Scientist: The target is a phage protein, with this sequence: MKRNRLSEVEKAVLATLKKGCANATTGGEIATITGYAPRLISSAISNLVIRHGVPIIGARVGIRNGYYIAETREELLEGLVSLKNQVKNEQKRLDVLMSIEDVTAYEKTLERG

The starting minibinder is: SEEEEQSKEDLMEILEDYAGEYDNTLAPVMTKEETKAEVEVYIKLFKKYGITLEEAKKRAEKKGLDKSKFVKAFLAEFEAQQ

The two are predicted to dock like this:
Amino acid sequence: MKRNRLSEVEKAVLATLKKGCANATTGGEIATITGYAPRLISSAISNLVIRHGVPIIGARVGIRNGYYIAETREELLEGLVSLKNQVKNEQKRLDVLMSIEDVTAYEKTLERG
Amino acid sequence: SEEEEQSKEDLMEILEDYAGEYDNTLAPVMTKEETKAEVEVYIKLFKKYGITLEEAKKRAEKKGLDKSKFVKAFLAEFEAQQ
């Protein structure tokens, strides 16, 4: 594993995350604590996972999204189940969009009652 | 429900991916204790997702996993715990 520089945003975001599924930190909390925009926070989380191997898992906290660091293999694998579902749903959406030949075709089949 | 079925299938795919790595690469370098520990994590998750031993067997056969070294060990231990 490559253990090198974290950006200032990555350091700040990582510092807000806790271990365990019961200890998720919401995106709003991260933004409040760090002062960074949501897009920068999302990018930092992606880089922490992809470039640095931090096992950050996305979770729902009530009606909001949150993040925690997986503390056990069980937590990690559960996070993978959720992530695979998300990837599959996005793939389905992409497949439908790629099949569209006439961008107006839906107008003839949808009626609001 | 459709969401529950999607989650079960996702768990099966994770098992399938791990079983491939185990069978092809990890088996000669993992101890029996390490292998059993991994098997136990999958059993716990299968139980949590409501996948019975019978259902696990059917799903494994459908994916062609019934011959996998890891899946055989997993199903044998799952059965022993019934």
């Amino acid at each position: 594993m490559k253990r090198n520089r974290l950006s200032e945003v990555e350091k700040a975001v990582l510092a807000t995350l806790k271990k365990g599924c019961a200890n998720a930190t919401t995106g709003g909390e991260i933004a409040t604590i760090t002062g960074y925009a949501p897009r920068l926070i999302s990018s930092a989380i992606s880089n922490l996972v992809i470039r640095h191997g931090v096992p950050i898992i996305g979770a729902r906290v009530g009606i909001r999204n949150g993040y925690y660091i997986a503390e056990t293999r069980e937590e990690l694998l559960e996070g993978l189940v959720s992530l695979k579902n998300q990837v599959k749903n996005e793939q389905k959406r992409l497949d439908v969009l790629m099949s569209i030949e006439d961008v107006t075709a839906y107008e003839k089949t949808l009626e609001r009652g | 429900s459709e969401e529950e079925e999607q989650s079960k299938e996702d768990l099966m795919e994770i098992l399938e991916d791990y079983a491939g790595e185990y069978d092809n690469t990890l088996a000669p370098v993992m101890t029996k204790e390490e292998t059993k520990a991994e098997v136990e994590v999958y059993i716990k998750l299968f139980k949590k997702y409501g996948i019975t031993l019978e259902e696990a067997k059917k799903r494994a056969e459908k994916k062609g996993l019934d011959k996998s070294k890891f899946v055989k060990a997993f199903l044998a231990e799952f059965e022993a715990q019934q």

Colleague: All structures and outcomes here are computed predictions, not measurements.

Scientist: The first trial changes the binder's Glu9 to Gln and Lys48 to Asp. What do the original residues touch?

Colleague: Glu9, in helix 1, only grazes the target's Lys88, while Lys48, in helix 2, forms a salt bridge with the target's Glu78. The variant is predicted to bind far worse and has no reliable placement. Asp48 would face Glu78 with a like charge, a plausible cause, though the two mutations aren't separated.

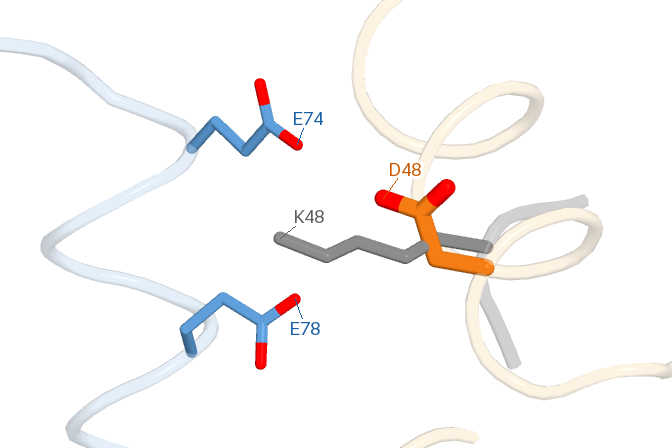
Lys48 to Asp near Glu74 and Glu78, with the old side chain gray, the new one orange and the target's residues blue. These views use one predicted model apiece and draw its polar contacts as dashes; some don't hold up in repeat predictions, and the text doesn't count them.

Scientist: From the starting design again, what about Ile14 to Glu with Leu45 to Glu?

Colleague: Ile14 rests against the target's Leu80, Val81 and Lys84, and Leu45 against its Glu74, Leu77 and Glu78. The modelled interaction gets much weaker, and the pose is uncertain. Burying charges against nonpolar side chains is probably costly, and Glu45 would also have acidic neighbours.

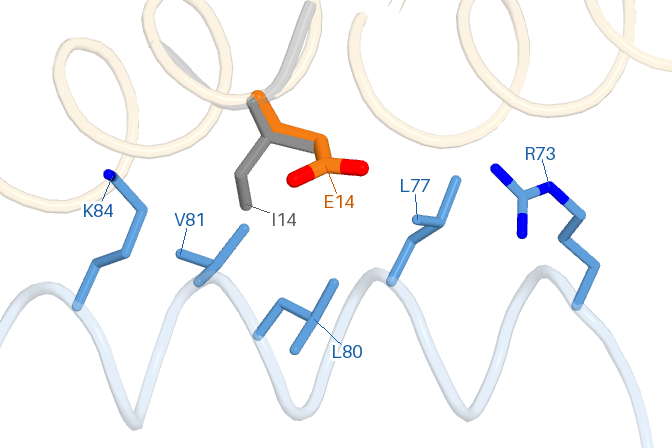
Ile14 to Glu, laid onto the earlier design's pose, with Arg73, Leu77, Leu80, Val81 and Lys84.

Scientist: And Ile14 to Leu with Glu38 to Val?

Colleague: Ile14 sits on that same patch, and Glu38, in helix 2, makes a salt bridge with the target's Arg73. This is expected to be a much weaker binder, with no dependable pose. Valine cannot pair with arginine, and leucine branches differently from isoleucine, so either could be responsible.

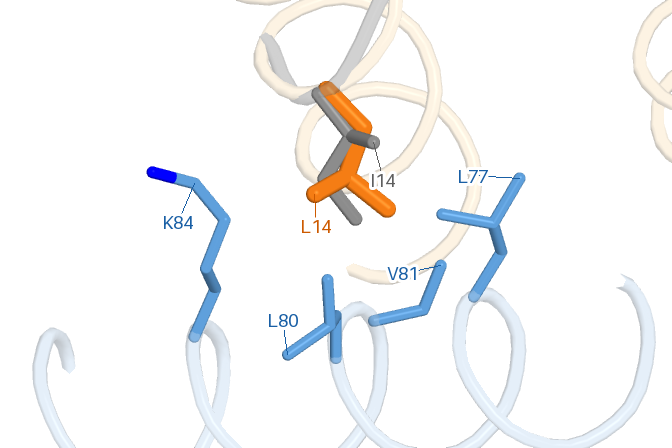
Ile14 to Leu, laid onto the earlier design's pose, with Leu77, Leu80, Val81 and Lys84.

Scientist: What does Val41 to Ile do?

Colleague: Val41, in helix 2, touches the target's Glu74. Predicted binding stays about the same, so the baseline is unchanged. The longer isoleucine also reaches the target's Arg73, but the binder's Leu45 loses contact with Glu74, and the two effects may cancel.

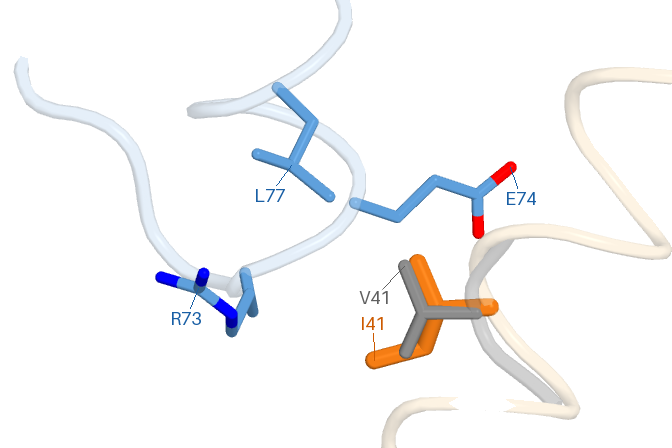
Val41 to Ile beside Arg73, Glu74 and Leu77.

Scientist: Next comes Ser7 to Pro with Tyr42 to Trp.

Colleague: Ser7 just brushes the target's Val81, and Tyr42 lies against its Leu77. The modelled interaction hardly changes, and neither mutation is kept. Pro7 stays marginal and Trp42 still covers Leu77, suggesting that another aromatic ring can serve there. Elsewhere, the binder's Glu13 loses its salt bridge to the target's Lys84 but settles against Lys88, and Glu38 lies less snugly on Arg73.

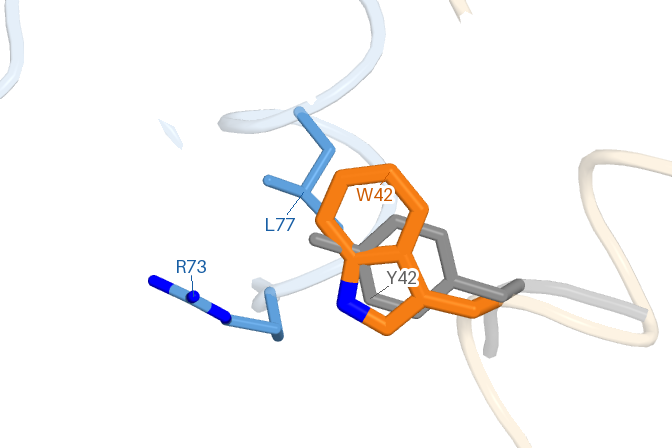
Tyr42 to Trp with Arg73 and Leu77.

Scientist: How about Asp17 to Glu with Pro28 to Lys?

Colleague: Both are in helix 1. Asp17 scarcely reaches the target's Lys84, and Pro28 has no lasting contact with the target. The pair is predicted to bind better and becomes the baseline. Glu17 forms a salt bridge with Lys84, presumably because its extra methylene closes the gap, although the binder's Leu45 slips off Glu78. Lys28 stays clear of the target, but it could affect the helix, so the credit can't be divided.

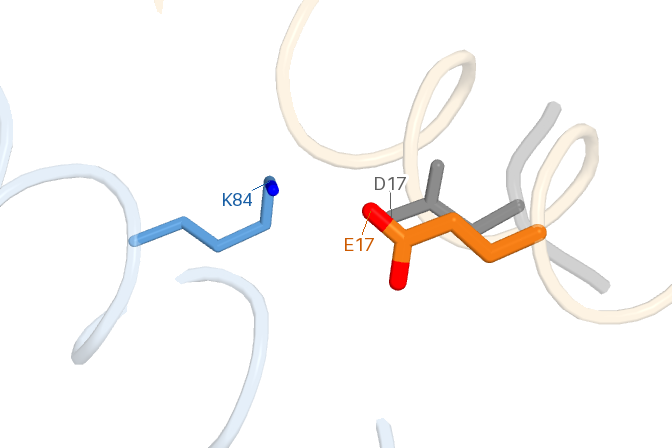
Asp17 to Glu beside Lys84.

Scientist: On that baseline, the next trial is Glu13 to Trp with Tyr42 to Ser.

Colleague: Glu13 forms salt bridges with the target's Lys84 and Lys88, and Tyr42 covers its Leu77. The modelled interaction gets far weaker, leaving no trustworthy pose. Tryptophan gives up the charge pairing, and serine is probably too small to shield Leu77. Both may contribute.

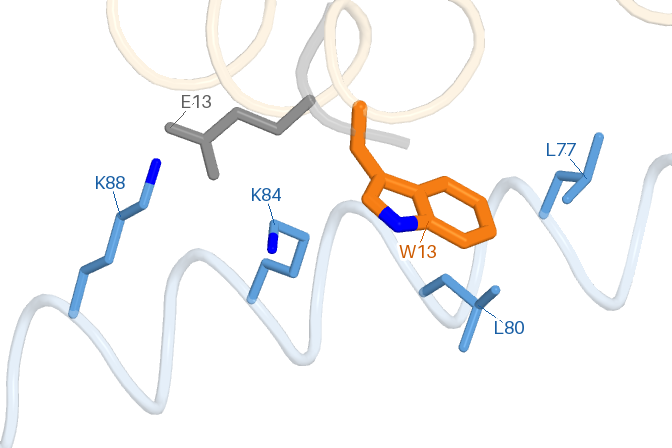
Glu13 to Trp, laid onto the earlier design's pose, with Leu77, Leu80, Lys84 and Lys88.

Scientist: What about Glu13 to Arg by itself?

Colleague: That replaces the same partner of Lys84 and Lys88. The result is expected to be a much weaker binder, and it can't be placed with confidence. A positive side chain between those target lysines would likely turn attraction into repulsion.

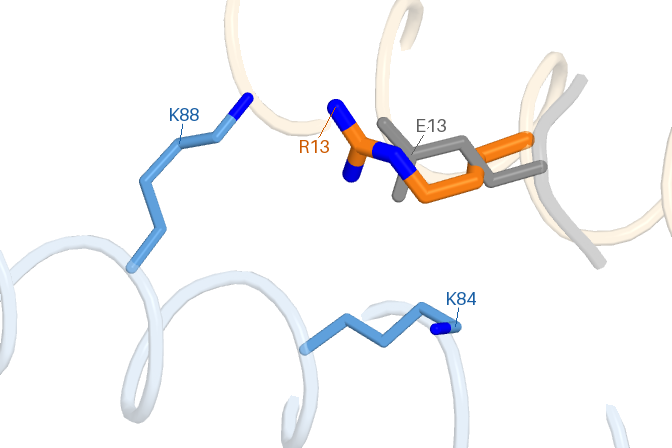
Glu13 to Arg with Lys84 and Lys88.

Scientist: And Glu13 to Asp with Glu17 to Gln?

Colleague: In the baseline, both glutamates pair with the target's Lys84, and Glu13 also with Lys88. This variant is predicted to bind worse. Asp13 keeps the bridge to Lys88 and touches Lys84 without pairing with it, while Gln17 only skims Lys84. The binder's Leu45 regains Glu78, and its Asp10 sits less closely on Lys88. With one side chain shortened and the other neutral, Lys84 loses those acidic partners, which may explain the drop.

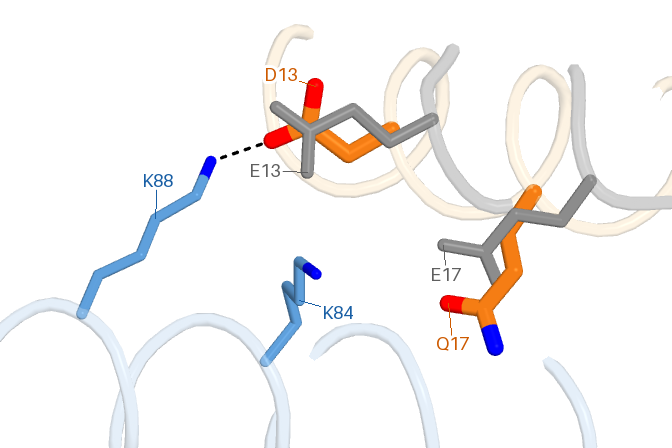
Glu13 to Asp and Glu17 to Gln with Lys84 and Lys88.

Scientist: What happens with Glu17 to Trp and Glu38 to Asp?

Colleague: Glu17 pairs with the target's Lys84, and Glu38 with its Arg73. Predicted binding is far worse, and the pose is unresolved. Tryptophan replaces a charge with bulk, while aspartate keeps the charge with less reach. This trial alone can't apportion the loss.

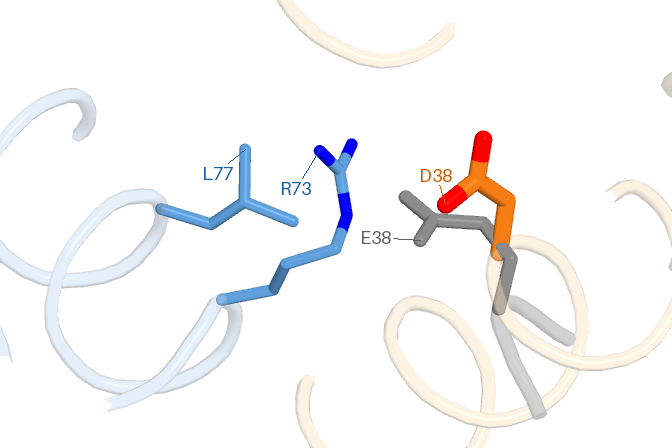
Glu38 to Asp with Arg73 and Leu77.

Scientist: Then there's Leu11 to Val.

Colleague: Leu11, in helix 1, leans on the target's Val81. The modelled interaction gets weaker. Val11 still touches Val81, but the binder's Asp10 no longer does, and its Val41 picks up the target's Leu77. A shorter, beta-branched residue may fill the space less well, and it is generally less comfortable in a helix.

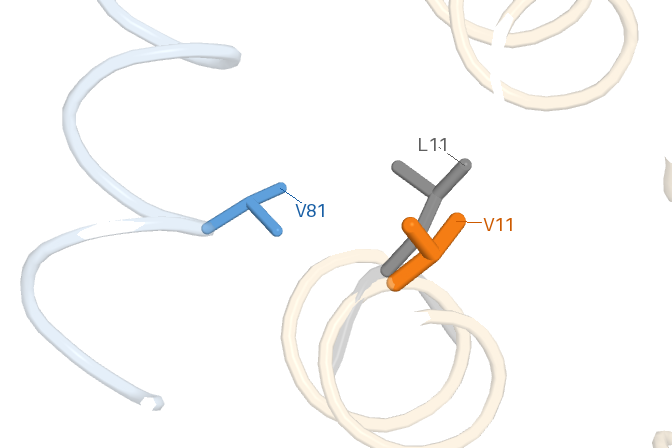
Leu11 to Val beside Val81.

Scientist: What does Glu38 to Asp do alone?

Colleague: Glu38 lies along the target's Arg73 as well as pairing with its charge. The variant is expected to be a weaker binder. Asp38 keeps the salt bridge but loses the close side-by-side contact, and the binder's Val41 also loses Arg73, so length seems to matter. The drop is smaller than when Trp17 came too, suggesting that the tryptophan added its own cost.

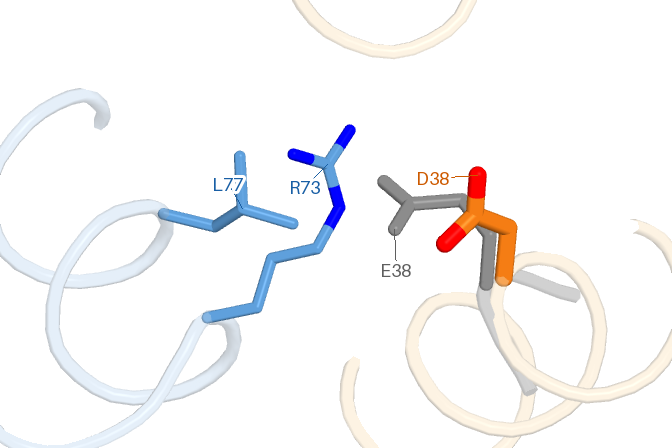
Glu38 to Asp near Arg73 and Leu77.

Scientist: And Lys44 to Glu?

Colleague: Lys44, in helix 2, makes a salt bridge with the target's Glu74. With the charge reversed, the design is predicted to bind worse. Glu44 has no persistent contact with the target, as one would expect of an acid facing another acid.

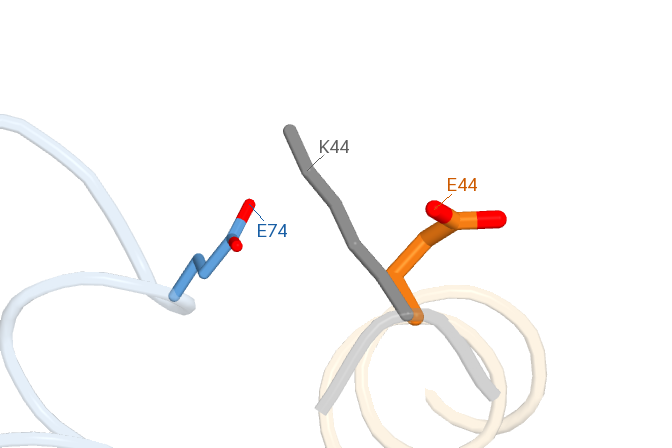
Lys44 to Glu beside Glu74.

Scientist: What about Glu38 to Phe?

Colleague: Glu38 is again the partner of the target's Arg73. The modelled interaction gets much weaker, with no credible pose. Aromatic rings can stack against arginine, but here that apparently doesn't replace an acid. Aspartate, which kept the charge, cost less.

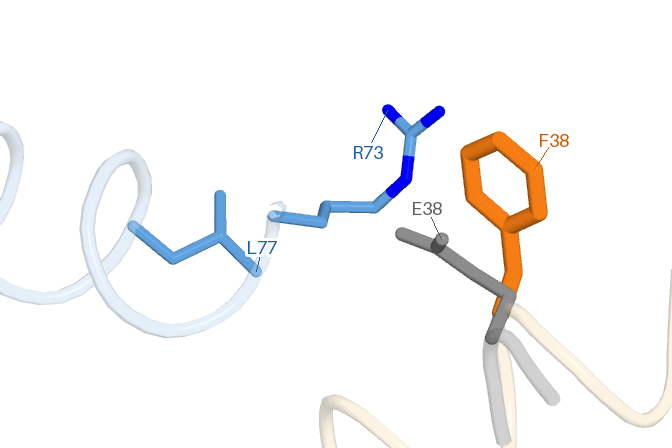
Glu38 to Phe with Arg73 and Leu77.

Scientist: Next is Leu11 to Ile with Glu13 to Ala.

Colleague: Leu11 contacts the target's Val81, and Glu13 bridges its Lys84 and Lys88. This is expected to be a far weaker binder, and its placement is uncertain. Alanine can't pair with either lysine, and isoleucine is beta-branched like the valine tried earlier. Both explanations are plausible, and neither is isolated.

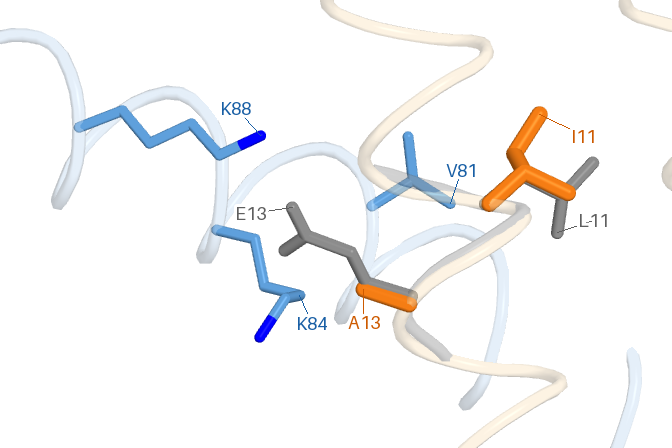
Glu13 to Ala and Leu11 to Ile with Val81, Lys84 and Lys88.

Scientist: How does Glu17 to Leu fare?

Colleague: Glu17 holds its salt bridge to the target's Lys84. The mutation is predicted to make binding far worse. Leu17 finds no stable contact, and the binder's Ile14 loses Val81, though Leu45 recovers Glu78. The acid may help seat helix 1, which fits the outcomes of the variants carrying Gln17 or Trp17.

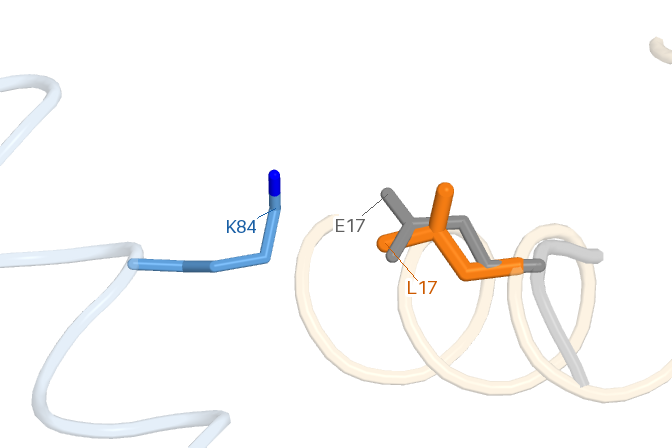
Glu17 to Leu beside Lys84.

Scientist: And Asp10 to Ser?

Colleague: Asp10, in helix 1, touches the target's Val81, Lys84 and Lys88, forming a salt bridge with Lys88. The variant is expected to be a much stronger binder and becomes the baseline. Ser10 stays against Val81 and hydrogen-bonds to the target's Asn85 and Lys88. The binder's Ser7 gains a hydrogen bond to Asn85 as Gln6 loses its own, and Leu45 regains Glu78. A small hydroxyl probably fits here better than a carboxylate, which is costly to strip of water, and the new bonds seem to outweigh the lost bridge.

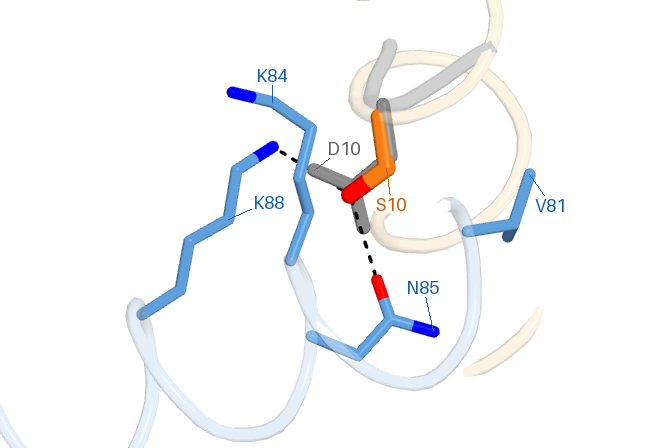
Asp10 to Ser with Val81, Lys84, Asn85 and Lys88.

Scientist: From there, what about Gln6 to Ser with Leu45 to Lys?

Colleague: Gln6 now lies against the target's Asn85 and Lys88 and hydrogen-bonds to its Lys92, while Leu45 rests on its Leu77 and Glu78. The modelled interaction gets far weaker, and no pose is convincing. Serine may fall short of Lys92, and lysine puts a charge beside Leu77, even with Glu78 nearby. Either could account for the loss.

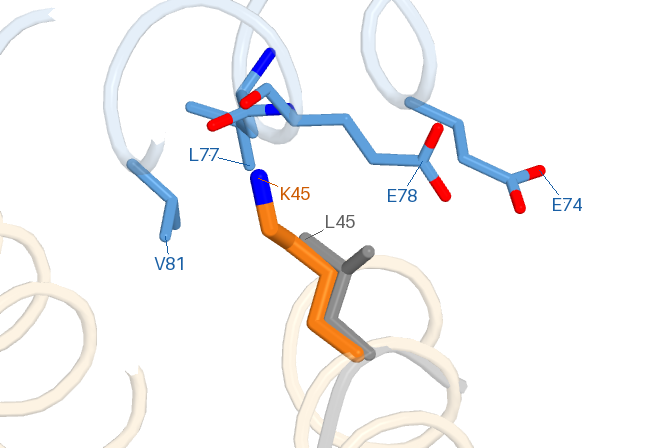
Leu45 to Lys, laid onto the earlier design's pose, with Glu74, Leu77, Glu78 and Val81.

Scientist: Which design comes out best overall?

Colleague: The one carrying Asp10 to Ser, Asp17 to Glu and Pro28 to Lys. It is predicted to bind far better than the start, with a confidently modelled interface. Its sequence is: SEEEEQSKESLMEILEEYAGEYDNTLAKVMTKEETKAEVEVYIKLFKKYGITLEEAKKRAEKKGLDKSKFVKAFLAEFEAQQ

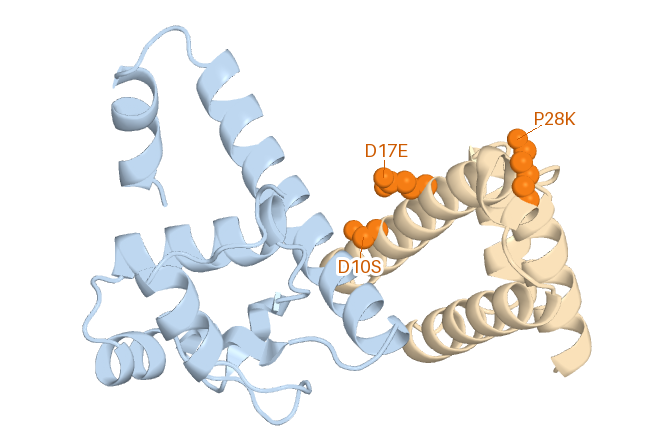
The whole final complex, with the target pale blue, the binder pale orange and the side chains that differ from the start as orange spheres.

Scientist: So what does this target want from a binder?

Colleague: The predictions favor a nonpolar centre flanked by matching charges. The binder's Leu11, Ile14, Tyr42, Leu45 and Tyr49 cover the target's Leu77, Leu80 and Val81. Leucine is preferred to valine at 11, and there seems to be room for isoleucine at 41 and tryptophan at 42. Position 49 was never varied.

Around that centre, they favor the binder's Glu13 facing Lys84 and Lys88, Glu38 facing Arg73, and Lys44 and Lys48 facing Glu74 and Glu78. Glutamate is also favored at 17, although its bridge to Lys84 isn't among the final design's steady contacts. Near the target's Asn85 they favor neutral hydrogen bonding, above all from Ser10, with Ser7 alongside and Gln6 reaching Lys92.

They argue against reversing those charges, shortening the glutamates or making them nonpolar, and putting charges at 14 or 45, though the evidence for 14, 45 and 48 comes only from paired mutations.